Fitting an antibody to a glycine-rich lipoprotein surface

A surface rich in glycine and alanine offers few side chains to grip. A binder has to find partners for exposed backbone, lie close against shallow patches, and make use of the occasional ring or charge. This was the problem posed by a site of loops and short helical stretches on a lipoprotein with a Yx(FWY)xxD motif, from Actinomycetota.

The target sequence, possibly a single domain of the protein, was: MGTATGEYGTYLTADDGKAVYLWEGDHSGTSACSGACAGAWPPVLTDGAPHAGSGVATGQLGTVKRSDGTTQVTYAGHPLYYYAGDGSAGSTNGEGSKGFGAAWWLVAPGGTAVMEKDESPSPTDSSSSDDGGY

The starting binder was an antibody Fv with these heavy and light chains: VH: DVQLQESGPSLVKPSQTLSLTCSVTGDSITSDSWSWIRKFPGNRLEYMGFVRYDGRTLYNPSLKSRISITRDTSKNQYYLDLNSVTTEDTATYYCANTALDYWGQGTLVTVSA VL: DIVLTQSPATLSVTPGNSVSLSCRASQSIKNNLHWYQQKSHESPRLLIKYASMLNSGIPSRFSGSGSGTDFTLSINSVETEDFGMYFCQQQRSSIQTFGGGTKLEIK

A model of the two together, with the target as the first chain:
Amino acid sequence: MGTATGEYGTYLTADDGKAVYLWEGDHSGTSACSGACAGAWPPVLTDGAPHAGSGVATGQLGTVKRSDGTTQVTYAGHPLYYYAGDGSAGSTNGEGSKGFGAAWWLVAPGGTAVMEKDESPSPTDSSSSDDGGY
Amino acid sequence: DVQLQESGPSLVKPSQTLSLTCSVTGDSITSDSWSWIRKFPGNRLEYMGFVRYDGRTLYNPSLKSRISITRDTSKNQYYLDLNSVTTEDTATYYCANTALDYWGQGTLVTVSA
Amino acid sequence: DIVLTQSPATLSVTPGNSVSLSCRASQSIKNNLHWYQQKSHESPRLLIKYASMLNSGIPSRFSGSGSGTDFTLSINSVETEDFGMYFCQQQRSSIQTFGGGTKLEIK
Repeated sequence: MGTATGEYGTYLTADDGKAVYLWEGDHSGTSACSGACAGAWPPVLTDGAPHAGSGVATGQLGTVKRSDGTTQVTYAGHPLYYYAGDGSAGSTNGEGSKGFGAAWWLVAPGGTAVMEKDESPSPTDSSSSDDGGY
Repeated sequence: DVQLQESGPSLVKPSQTLSLTCSVTGDSITSDSWSWIRKFPGNRLEYMGFVRYDGRTLYNPSLKSRISITRDTSKNQYYLDLNSVTTEDTATYYCANTALDYWGQGTLVTVSA
Repeated sequence: DIVLTQSPATLSVTPGNSVSLSCRASQSIKNNLHWYQQKSHESPRLLIKYASMLNSGIPSRFSGSGSGTDFTLSINSVETEDFGMYFCQQQRSSIQTFGGGTKLEIK
């Protein structure tokens, strides 16, 4: 695990330099993204203890077992995901997505979400909070 | 291979409830999220909503008071109920996974007196 | 809601020529723009995902470009089986939306 700095600030990366994301649909440290969700947001998987590179707090790294028996890396209790729309290191196309009913964010080295600066709500939010997407 | 098949009536009278079934084979419906989409005469596509793998639903606000999507995991089926239909609900209805990479063949439902 | 506007509504082309179809989003969807083809009496078929990624099994004469709000589907050397409807679709927001479609027809 490493870090990079982009237009949203400093964020976590996997060992190949690709951005990783947390999902607000994950509750209590569980990994709930499966099926089509995991196709669009592949989990960051590990066979053993995850390794912290420069700028990553080793004590924040952990793992969670997914329902399919695979083991996913966590940071500050957040299961970590790639985004299928990110083709290379430096891409952060997943930031601020509302896919599958909850927001997706880059992860700061301190363990919190990196919020998109120009995120704004819909001006016509008269409906319920059904903001699900891909 | 995942396969989806819509079934239900081809003709529904105004003010009635349109009820459709999607039968899924090749995967468990609890392992994915499942959608309903319709295509109106004139080729306009409308995303209606989905039922998520955990049973939670999200609906297009334009349909929210009339739509219900449910599932039966023991039959590996999910369902569309659209209440109080009018002739403007005449369309071809498709089931699909929420990624929209597996689609059923579609079923034409006509709303007519 | 994120509105997708496709243009032109109809595009007439002689087989062998190349065409470009436009899709414009009402706000940034980054690269979360996907292209579908639908021929008469068939289900939609995914061509391009994430603006530019060619779906498996799709001929290389199809390509996509764009990011943010402006997107293009290009078909190099149109073949007779390419005629039909083309839709763009976004999945960045909670409820997915489709463009109004472009009909590609023989000139």

Residues are numbered sequentially along each chain, not by an antibody convention. All structures came from models, and the effects on binding were predicted from those structures, not measured. Each round made one or more swaps in the running best, which at first was the starting design.

Round 1. Light Arg92, in CDR-L3, was swapped to Phe. The arginine had formed a salt bridge with target Glu116, hydrogen-bonded to the backbone of target Glu95, packed on target Ser97 and paired backbone to backbone with target Lys98. With Phe92 in place, predicted binding was stronger than for the starting design, and the variant became the running best. The phenylalanine packed on target Gly96 and Ser97, kept the pairing with Lys98 and bonded to Ser97 through its own backbone. Light Lys30 took over the bond to the Glu95 backbone, while light Asn31 and Asn32 gained hydrogen bonds to target Tyr83. A flat ring probably suited the bare surface at Gly96, and the lost charge may have been affordable because Lys30 also paired with Glu116.

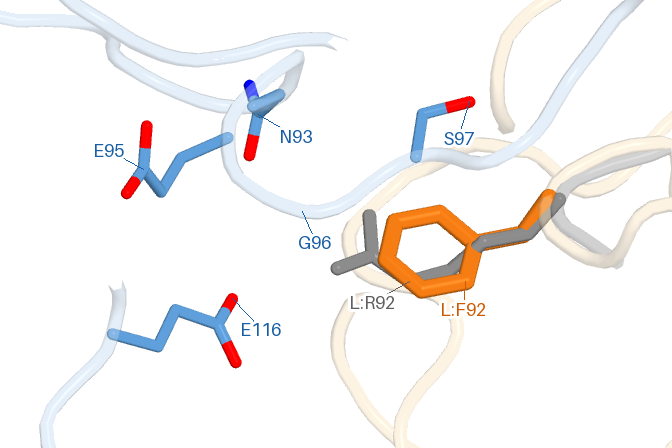
Light Arg92 to Phe beside target Asn93, Glu95, Gly96, Ser97 and Glu116, with the old side chain gray, the new one orange and target residues blue. Dashes in these pictures mark polar contacts in a single prediction; the text goes by what most predictions agree on, which may be fewer bonds.

Round 2. Light Lys30 in CDR-L1 went to Arg, and light Met53 in CDR-L2 went to Tyr. The lysine had hydrogen-bonded to target Tyr8 and the Glu95 backbone, packed on Asn93 and formed a salt bridge with Glu116. The methionine had rested on target Gly85. With this pair of swaps, predicted binding suffered badly, and both were dropped. The model could no longer place the antibody reliably, so there were no new contacts to read. Arginine kept the charge but had a broader tip, and tyrosine was bulkier than methionine, so either could have spoiled the fit.

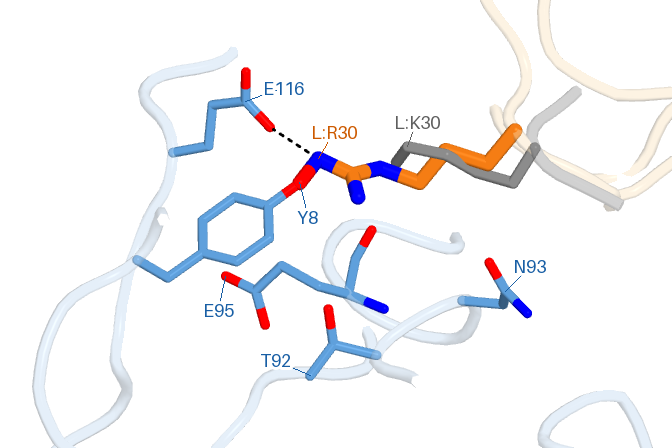
Light Lys30 to Arg near target Tyr8, Thr92, Asn93, Glu95 and Glu116.

Round 3. Light Lys30 alone was swapped to Tyr, at the same junction of target Tyr8, Asn93, Glu95 and Glu116. Introduced into this binder, Tyr30 was a large setback for predicted binding and was not kept. No trustworthy complex emerged. Tyrosine could not form the salt bridge, and like arginine it ended in a wide, planar group. The position probably called for both the charge and the slim shape of lysine.

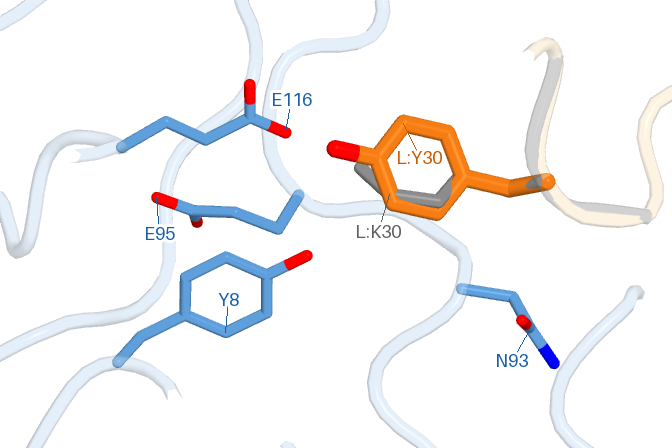
Light Lys30 to Tyr, laid onto the earlier design's pose, with target Tyr8, Asn93, Glu95 and Glu116.

Round 4. Light Asn32, in CDR-L1, was swapped to Arg. Its amide had hydrogen-bonded to target Tyr83. On this prediction, Arg32 would have made binding much weaker, so the running best stood. The model found no convincing way to dock the variant. A plausible reading was that the compact amide fitted the space beside Tyr83 in a way that a long, charged side chain could not.

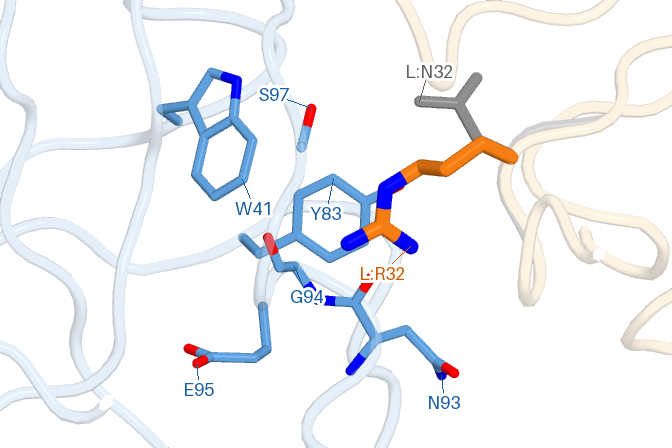
Light Asn32 to Arg, laid onto the earlier design's pose, with target Trp41, Tyr83, Asn93, Gly94, Glu95 and Ser97.

Round 5. Heavy Tyr53 in CDR-H2 went to Lys, and light Tyr50 in CDR-L2 went to Arg. The heavy tyrosine had packed on target Ala32 and bonded to its backbone, while the light one had covered target Tyr83, Ala84 and Gly85. With these swaps in place, computed binding was far weaker than for the running best, and neither was retained. The position of the antibody became uncertain. Rings lying on uncharged patches had been replaced by flexible cations that are costly to take out of water, though the damage could not be assigned to either swap.

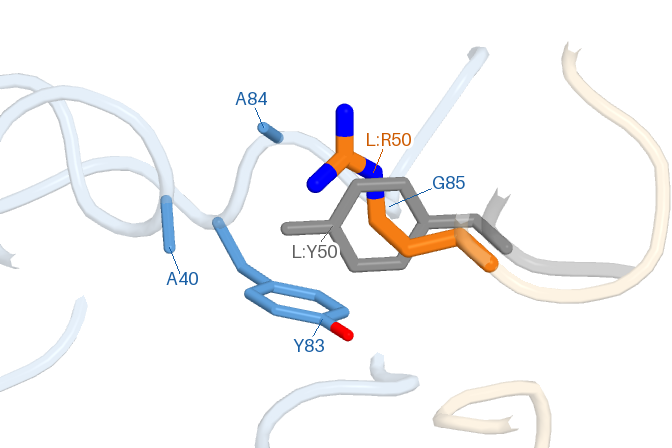
Light Tyr50 to Arg near target Ala40, Tyr83, Ala84 and Gly85.

Round 6. Heavy Ser33, in CDR-H1, was swapped to Glu. The serine had only grazed target Phe100. Predicted binding improved, and Glu33 joined the running best. The longer side chain hydrogen-bonded to the backbone of target Ala36 and Cys37, at the beginning of a short helix. Backbone NH groups in the first turn of a helix lack partners within it, so the carboxylate probably capped groups that serine had been too short to reach.

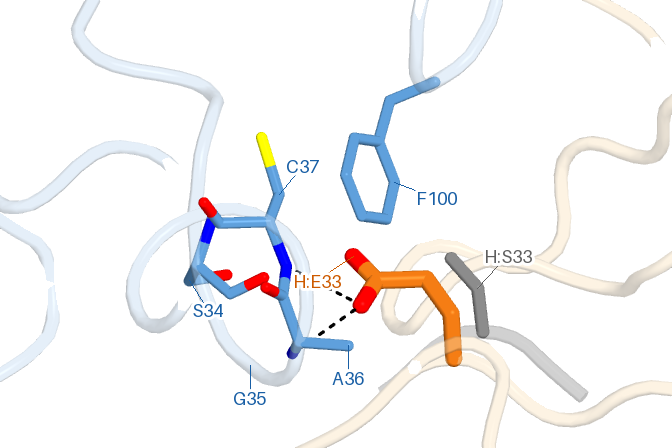
Heavy Ser33 to Glu beside target Ser34, Gly35, Ala36, Cys37 and Phe100.

Round 7. Heavy Tyr53 went to Pro, and heavy Ala99 in CDR-H3 went to Asn. The tyrosine had held its packing and backbone bond at target Ala32, whereas the alanine had made only glancing contact with target Ala36. Together the swaps were an improvement for modelled binding, and both were carried forward. Pro53 gave up Ala32 and just brushed target Ser34, but Asn99 packed on Ala36 and bonded to its backbone. Heavy Glu33 and light Gln91 now packed on target Phe100, and heavy Arg52 bonded to its backbone. The amide may have strengthened the hold on the helix, or proline may have reshaped its loop helpfully. The credit could not be divided, but the Ala32 contact was evidently dispensable here.

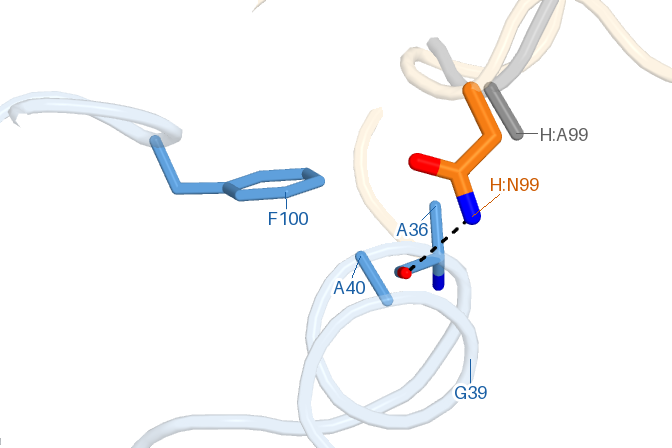
Heavy Ala99 to Asn near target Ala36, Gly39, Ala40 and Phe100.

Round 8. Heavy Glu33 went to Thr, and heavy Asn99 went to Val. Both had bonded to the backbone of target Ala36. Glu33 had also bonded to Cys37 and packed on Phe100, and Asn99 had packed on Ala36. On this prediction, the swaps would have left binding about the same, and the running best was unchanged. Thr33 still packed on Phe100 and Val99 on Ala36, but their hydrogen bonds were gone. Light Gln91 left target Phe100, and light Phe92 lost a backbone pairing with target Gly99. New bonds from the heavy Ser31 backbone to target Ser34 and from light Asn32 to target Tyr83 may have compensated, as may the lower cost of burying less polar groups.

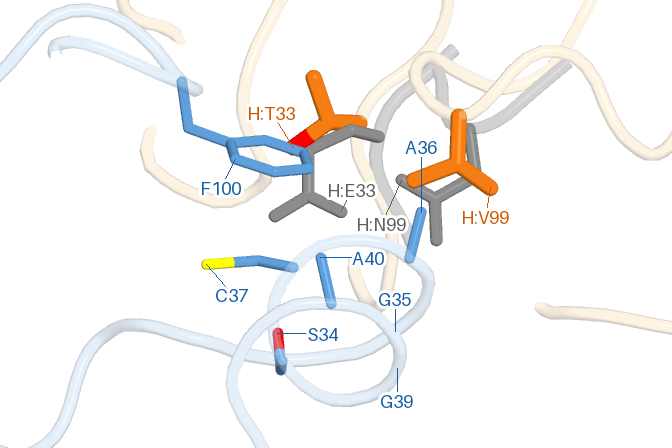
Heavy Glu33 to Thr and heavy Asn99 to Val, with target Ser34, Gly35, Ala36, Cys37, Gly39, Ala40 and Phe100.

Round 9. Light Asn32 went to Leu, and light Ser94 in CDR-L3 went to Thr. By now the asparagine lay only lightly against target Tyr83 and Ser97, while the serine paired backbone to backbone with target Lys98. With Leu32 and Thr94 in place, binding was expected to be much weaker, and both were discarded. No dependable docking was obtained. Leucine was close to asparagine in size but could not hydrogen-bond through its side chain, and the branch of threonine might have disturbed the backbone pairing. Either explanation remained possible.

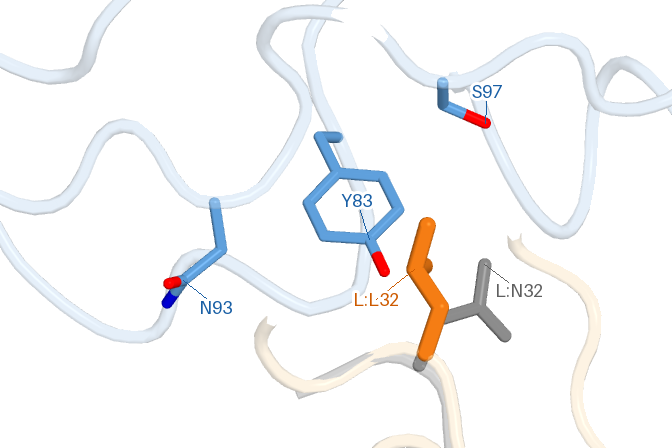
Light Asn32 to Leu, laid onto the earlier design's pose, with target Tyr83, Asn93 and Ser97.

Round 10. Heavy Arg52 in CDR-H2 went to Asn, and light Tyr50 went to Phe. The arginine had bonded to the backbone of target Phe100, and the tyrosine had packed across target Tyr83, Ala84 and Gly85. Predicted binding was essentially unaffected, so the running best stayed. Phe50 covered the same patch, suggesting that the ring mattered more than the hydroxyl. Asn52 made no lasting contact, heavy Glu33 lost its bonds to the target helix, and light Asn31 lost its bond to Tyr83. These losses may have been offset as light Asn32 bonded to Tyr83, heavy Pro53 packed on target Ser34, and light Ser94 packed on target Lys98.

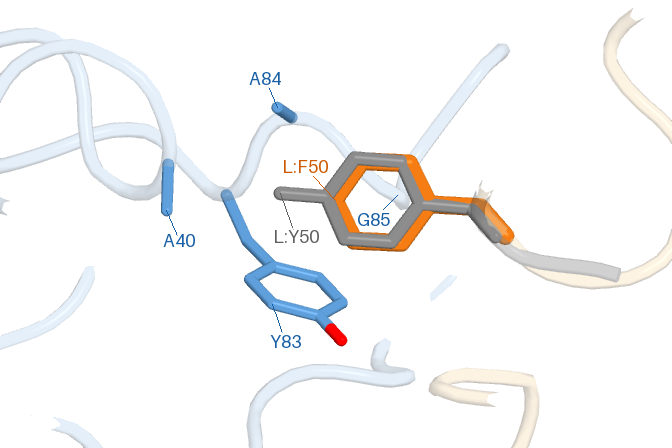
Light Tyr50 to Phe near target Ala40, Tyr83, Ala84 and Gly85.

Round 11. Heavy Pro53 went to Leu, and light Asn32 went to Thr. Both had been marginal contacts, the proline with target Ser34 and the asparagine with target Tyr83 and Ser97. Introduced into this binder, the pair was a severe setback for computed binding and was set aside. The model could not settle on a binding arrangement, and such faint contacts did not explain so large a loss. Suspicion fell on Asn32, since every variant lacking it had fared badly, but Leu53 could not be excluded.

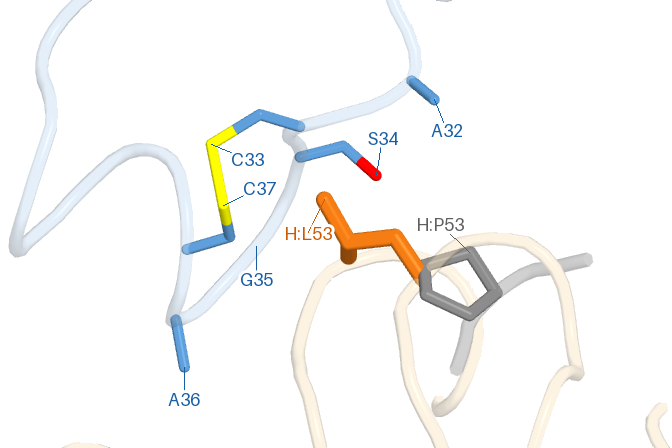
Heavy Pro53 to Leu, laid onto the earlier design's pose, with target Ala32, Cys33, Ser34, Gly35, Ala36 and Cys37.

Round 12. Light Ser94, whose backbone had paired with that of target Lys98, was swapped to Glu. On this prediction, Glu94 would have made little difference to binding, and it was not adopted. It packed on target Lys98 and Gly101 in place of the backbone pairing, while heavy Arg52 lost its bond to target Phe100. No salt bridge appeared despite the neighboring lysine. The added packing seemed merely to balance the lost hydrogen bonding.

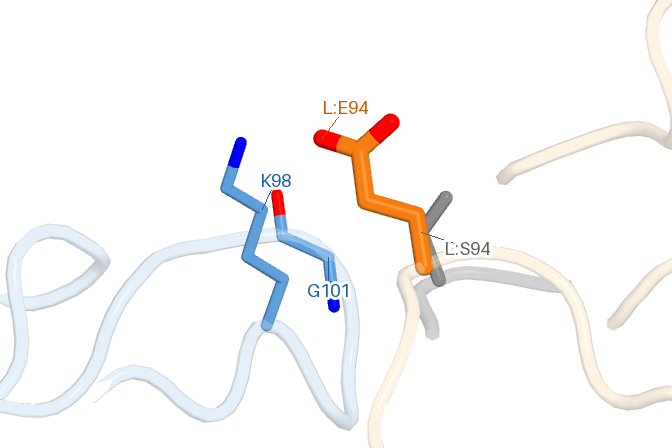
Light Ser94 to Glu beside target Lys98 and Gly101.

Round 13. Light Met53, which packed on target Gly85, was swapped to Tyr, this time alone. With Tyr53 in place, modelled binding was far weaker than for the running best, and methionine stayed. The antibody had no well-defined placement. A flexible, nonpolar side chain could probably mold itself to this spot where a rigid ring could not. This swap might therefore have been enough to cause the loss in round 2, which left the effect of light Arg30 unresolved.

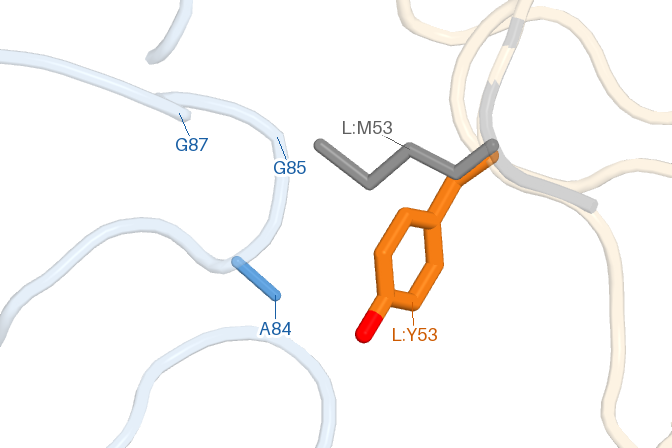
Light Met53 to Tyr, laid onto the earlier design's pose, with target Ala84, Gly85 and Gly87.

Round 14. Heavy Arg52 went to Ser, and light Phe92 went to Leu. The arginine had bonded to the target Phe100 backbone. The phenylalanine had packed on target Gly96 and Ser97, with its backbone bonded to Ser97, Lys98 and Gly99. Predicted binding suffered greatly, and neither swap was kept. Ser52 had no stable partner. Leu92 kept the Ser97 packing and the pairing with Lys98 and Gly99, but lost the Gly96 contact and the Ser97 bond. Heavy Glu33 and light Asn31 lost the same bonds as in round 10, where removing Arg52 had been tolerated. That comparison pointed toward the missing ring at light 92, without isolating it.

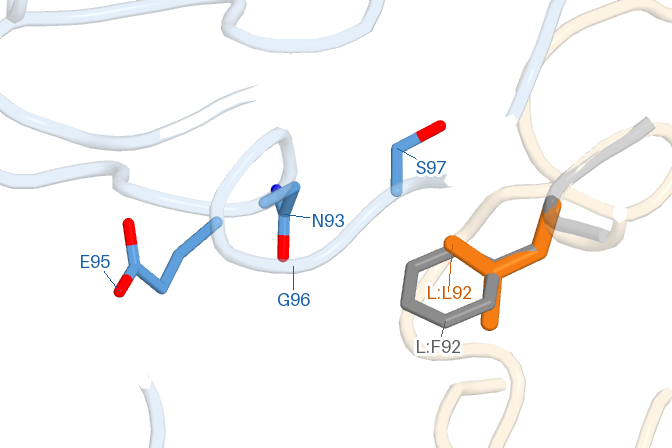
Light Phe92 to Leu near target Asn93, Glu95, Gly96 and Ser97.

Round 15. Heavy Asp32 in CDR-H1 went to Glu, and heavy Arg56 in CDR-H2 went to Thr. The aspartate had packed on target Gly35 and Ala36 and bonded to the Ala36 backbone, while the arginine had skimmed target Gly25 and His27. The pair was an improvement for predicted binding and entered the running best. Glu32 made the same contacts as aspartate, and Thr56 had no persistent contact with the target. Heavy Glu33 gained packing on Ala36, and light Ser94 gained a bond to the target Lys98 backbone. Extra reach at 32 or removal of a poorly used charge at 56 may have let the interface settle, but the swaps were not tested separately.

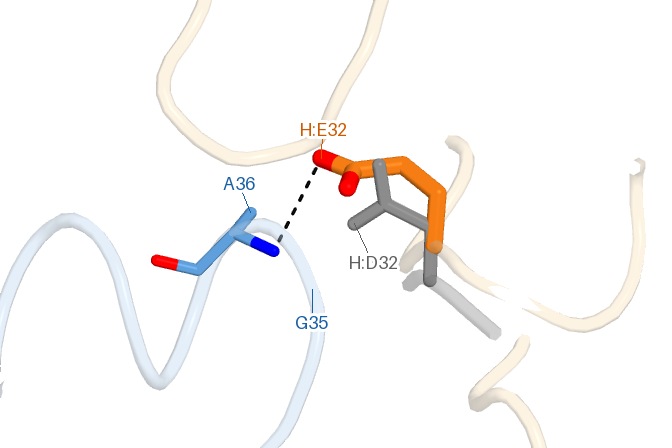
Heavy Asp32 to Glu beside target Gly35 and Ala36.

Round 16. Light Tyr50 went to Glu, and light Met53 went to Asp. The tyrosine had covered target Tyr83, Ala84 and Gly85, with the methionine also resting on Gly85. On this prediction, the swaps would have made binding much weaker, and they were rejected. Neither acid held a contact, and the antibody shifted on the target. Heavy Glu32 and Glu33 lost their packing on target Ala36, and light Lys30 lost its salt bridge to target Glu116. The patch probably offered carboxylates nothing to replace the water they would have to shed.

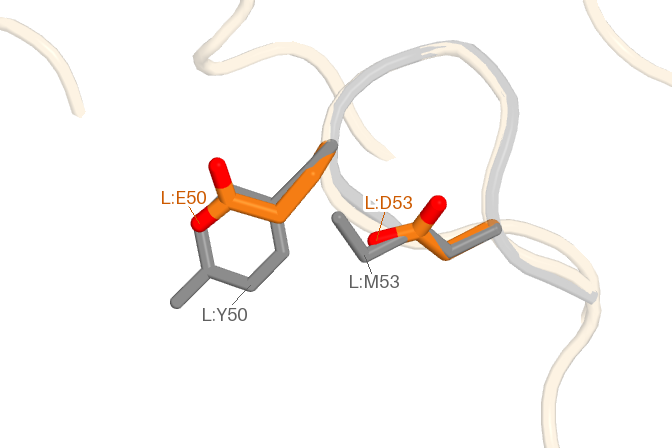
Light Tyr50 to Glu and light Met53 to Asp, with the old binder laid onto the new pose and no target residues drawn.

Round 17. Light Asn32, still in only slight contact with target Tyr83 and Ser97, was swapped to Arg in the updated binder. With Arg32 in place, predicted binding was far weaker than for the running best, which was retained. As in round 4, no credible complex formed. The sparse contacts did not account for this sensitivity. Together with the leucine and threonine variants, it suggested that the size and polarity of asparagine both mattered, perhaps for holding the neighboring residues in place.

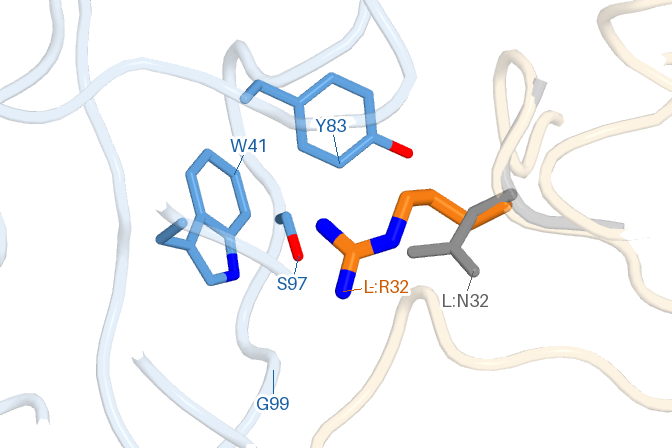
Light Asn32 to Arg, laid onto the earlier design's pose, with target Trp41, Tyr83, Ser97 and Gly99.

The best design overall was the one from round 15. It carried light Arg92 to Phe, together with heavy Asp32 to Glu, Ser33 to Glu, Tyr53 to Pro, Arg56 to Thr and Ala99 to Asn. Its interface was modelled with confidence, and it was predicted to bind far better than the starting design.

Its sequences were: VH: DVQLQESGPSLVKPSQTLSLTCSVTGDSITSEEWSWIRKFPGNRLEYMGFVRPDGTTLYNPSLKSRISITRDTSKNQYYLDLNSVTTEDTATYYCANTNLDYWGQGTLVTVSA VL: DIVLTQSPATLSVTPGNSVSLSCRASQSIKNNLHWYQQKSHESPRLLIKYASMLNSGIPSRFSGSGSGTDFTLSINSVETEDFGMYFCQQQFSSIQTFGGGTKLEIK

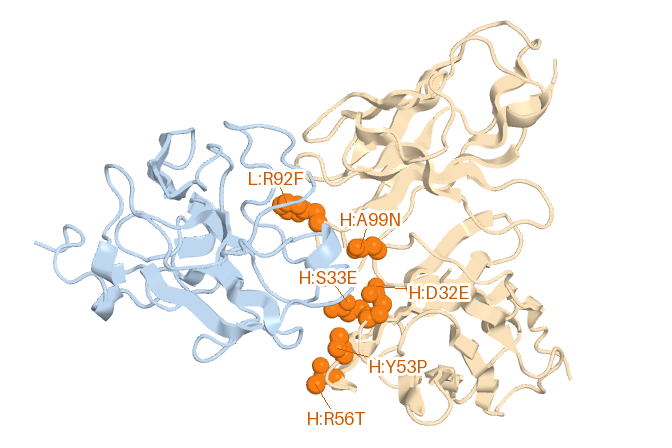
The whole final complex, with the target pale blue, the binder pale orange and the side chains that differ from the start as orange spheres.

At the target helix around Ala36 and Cys37, the predictions favored side chains that could reach the backbone and pack beside it: heavy Glu32, Glu33 and Asn99, although Thr33 with Val99 did about as well. Target Phe100 was enclosed by heavy Glu33, Phe50 and Thr98 and light Gln91, with heavy Arg52 supplying a backbone bond that was not always needed. Along target Gly96 to Gly99, they favored a flat ring at light 92 and backbone pairing from light 92 and 94.

On the rest of the light chain, the predictions favored lysine at 30 facing target Glu116, and compact amides at 31 and 32 near target Tyr83. The patch from target Tyr83 to Gly85 was best served by an aromatic ring at light 50 and a flexible methionine at light 53. The swaps to avoid, on these predictions, were charges over that patch, tyrosine at light 30 or 53, and replacements for light Asn32, however little it appeared to touch.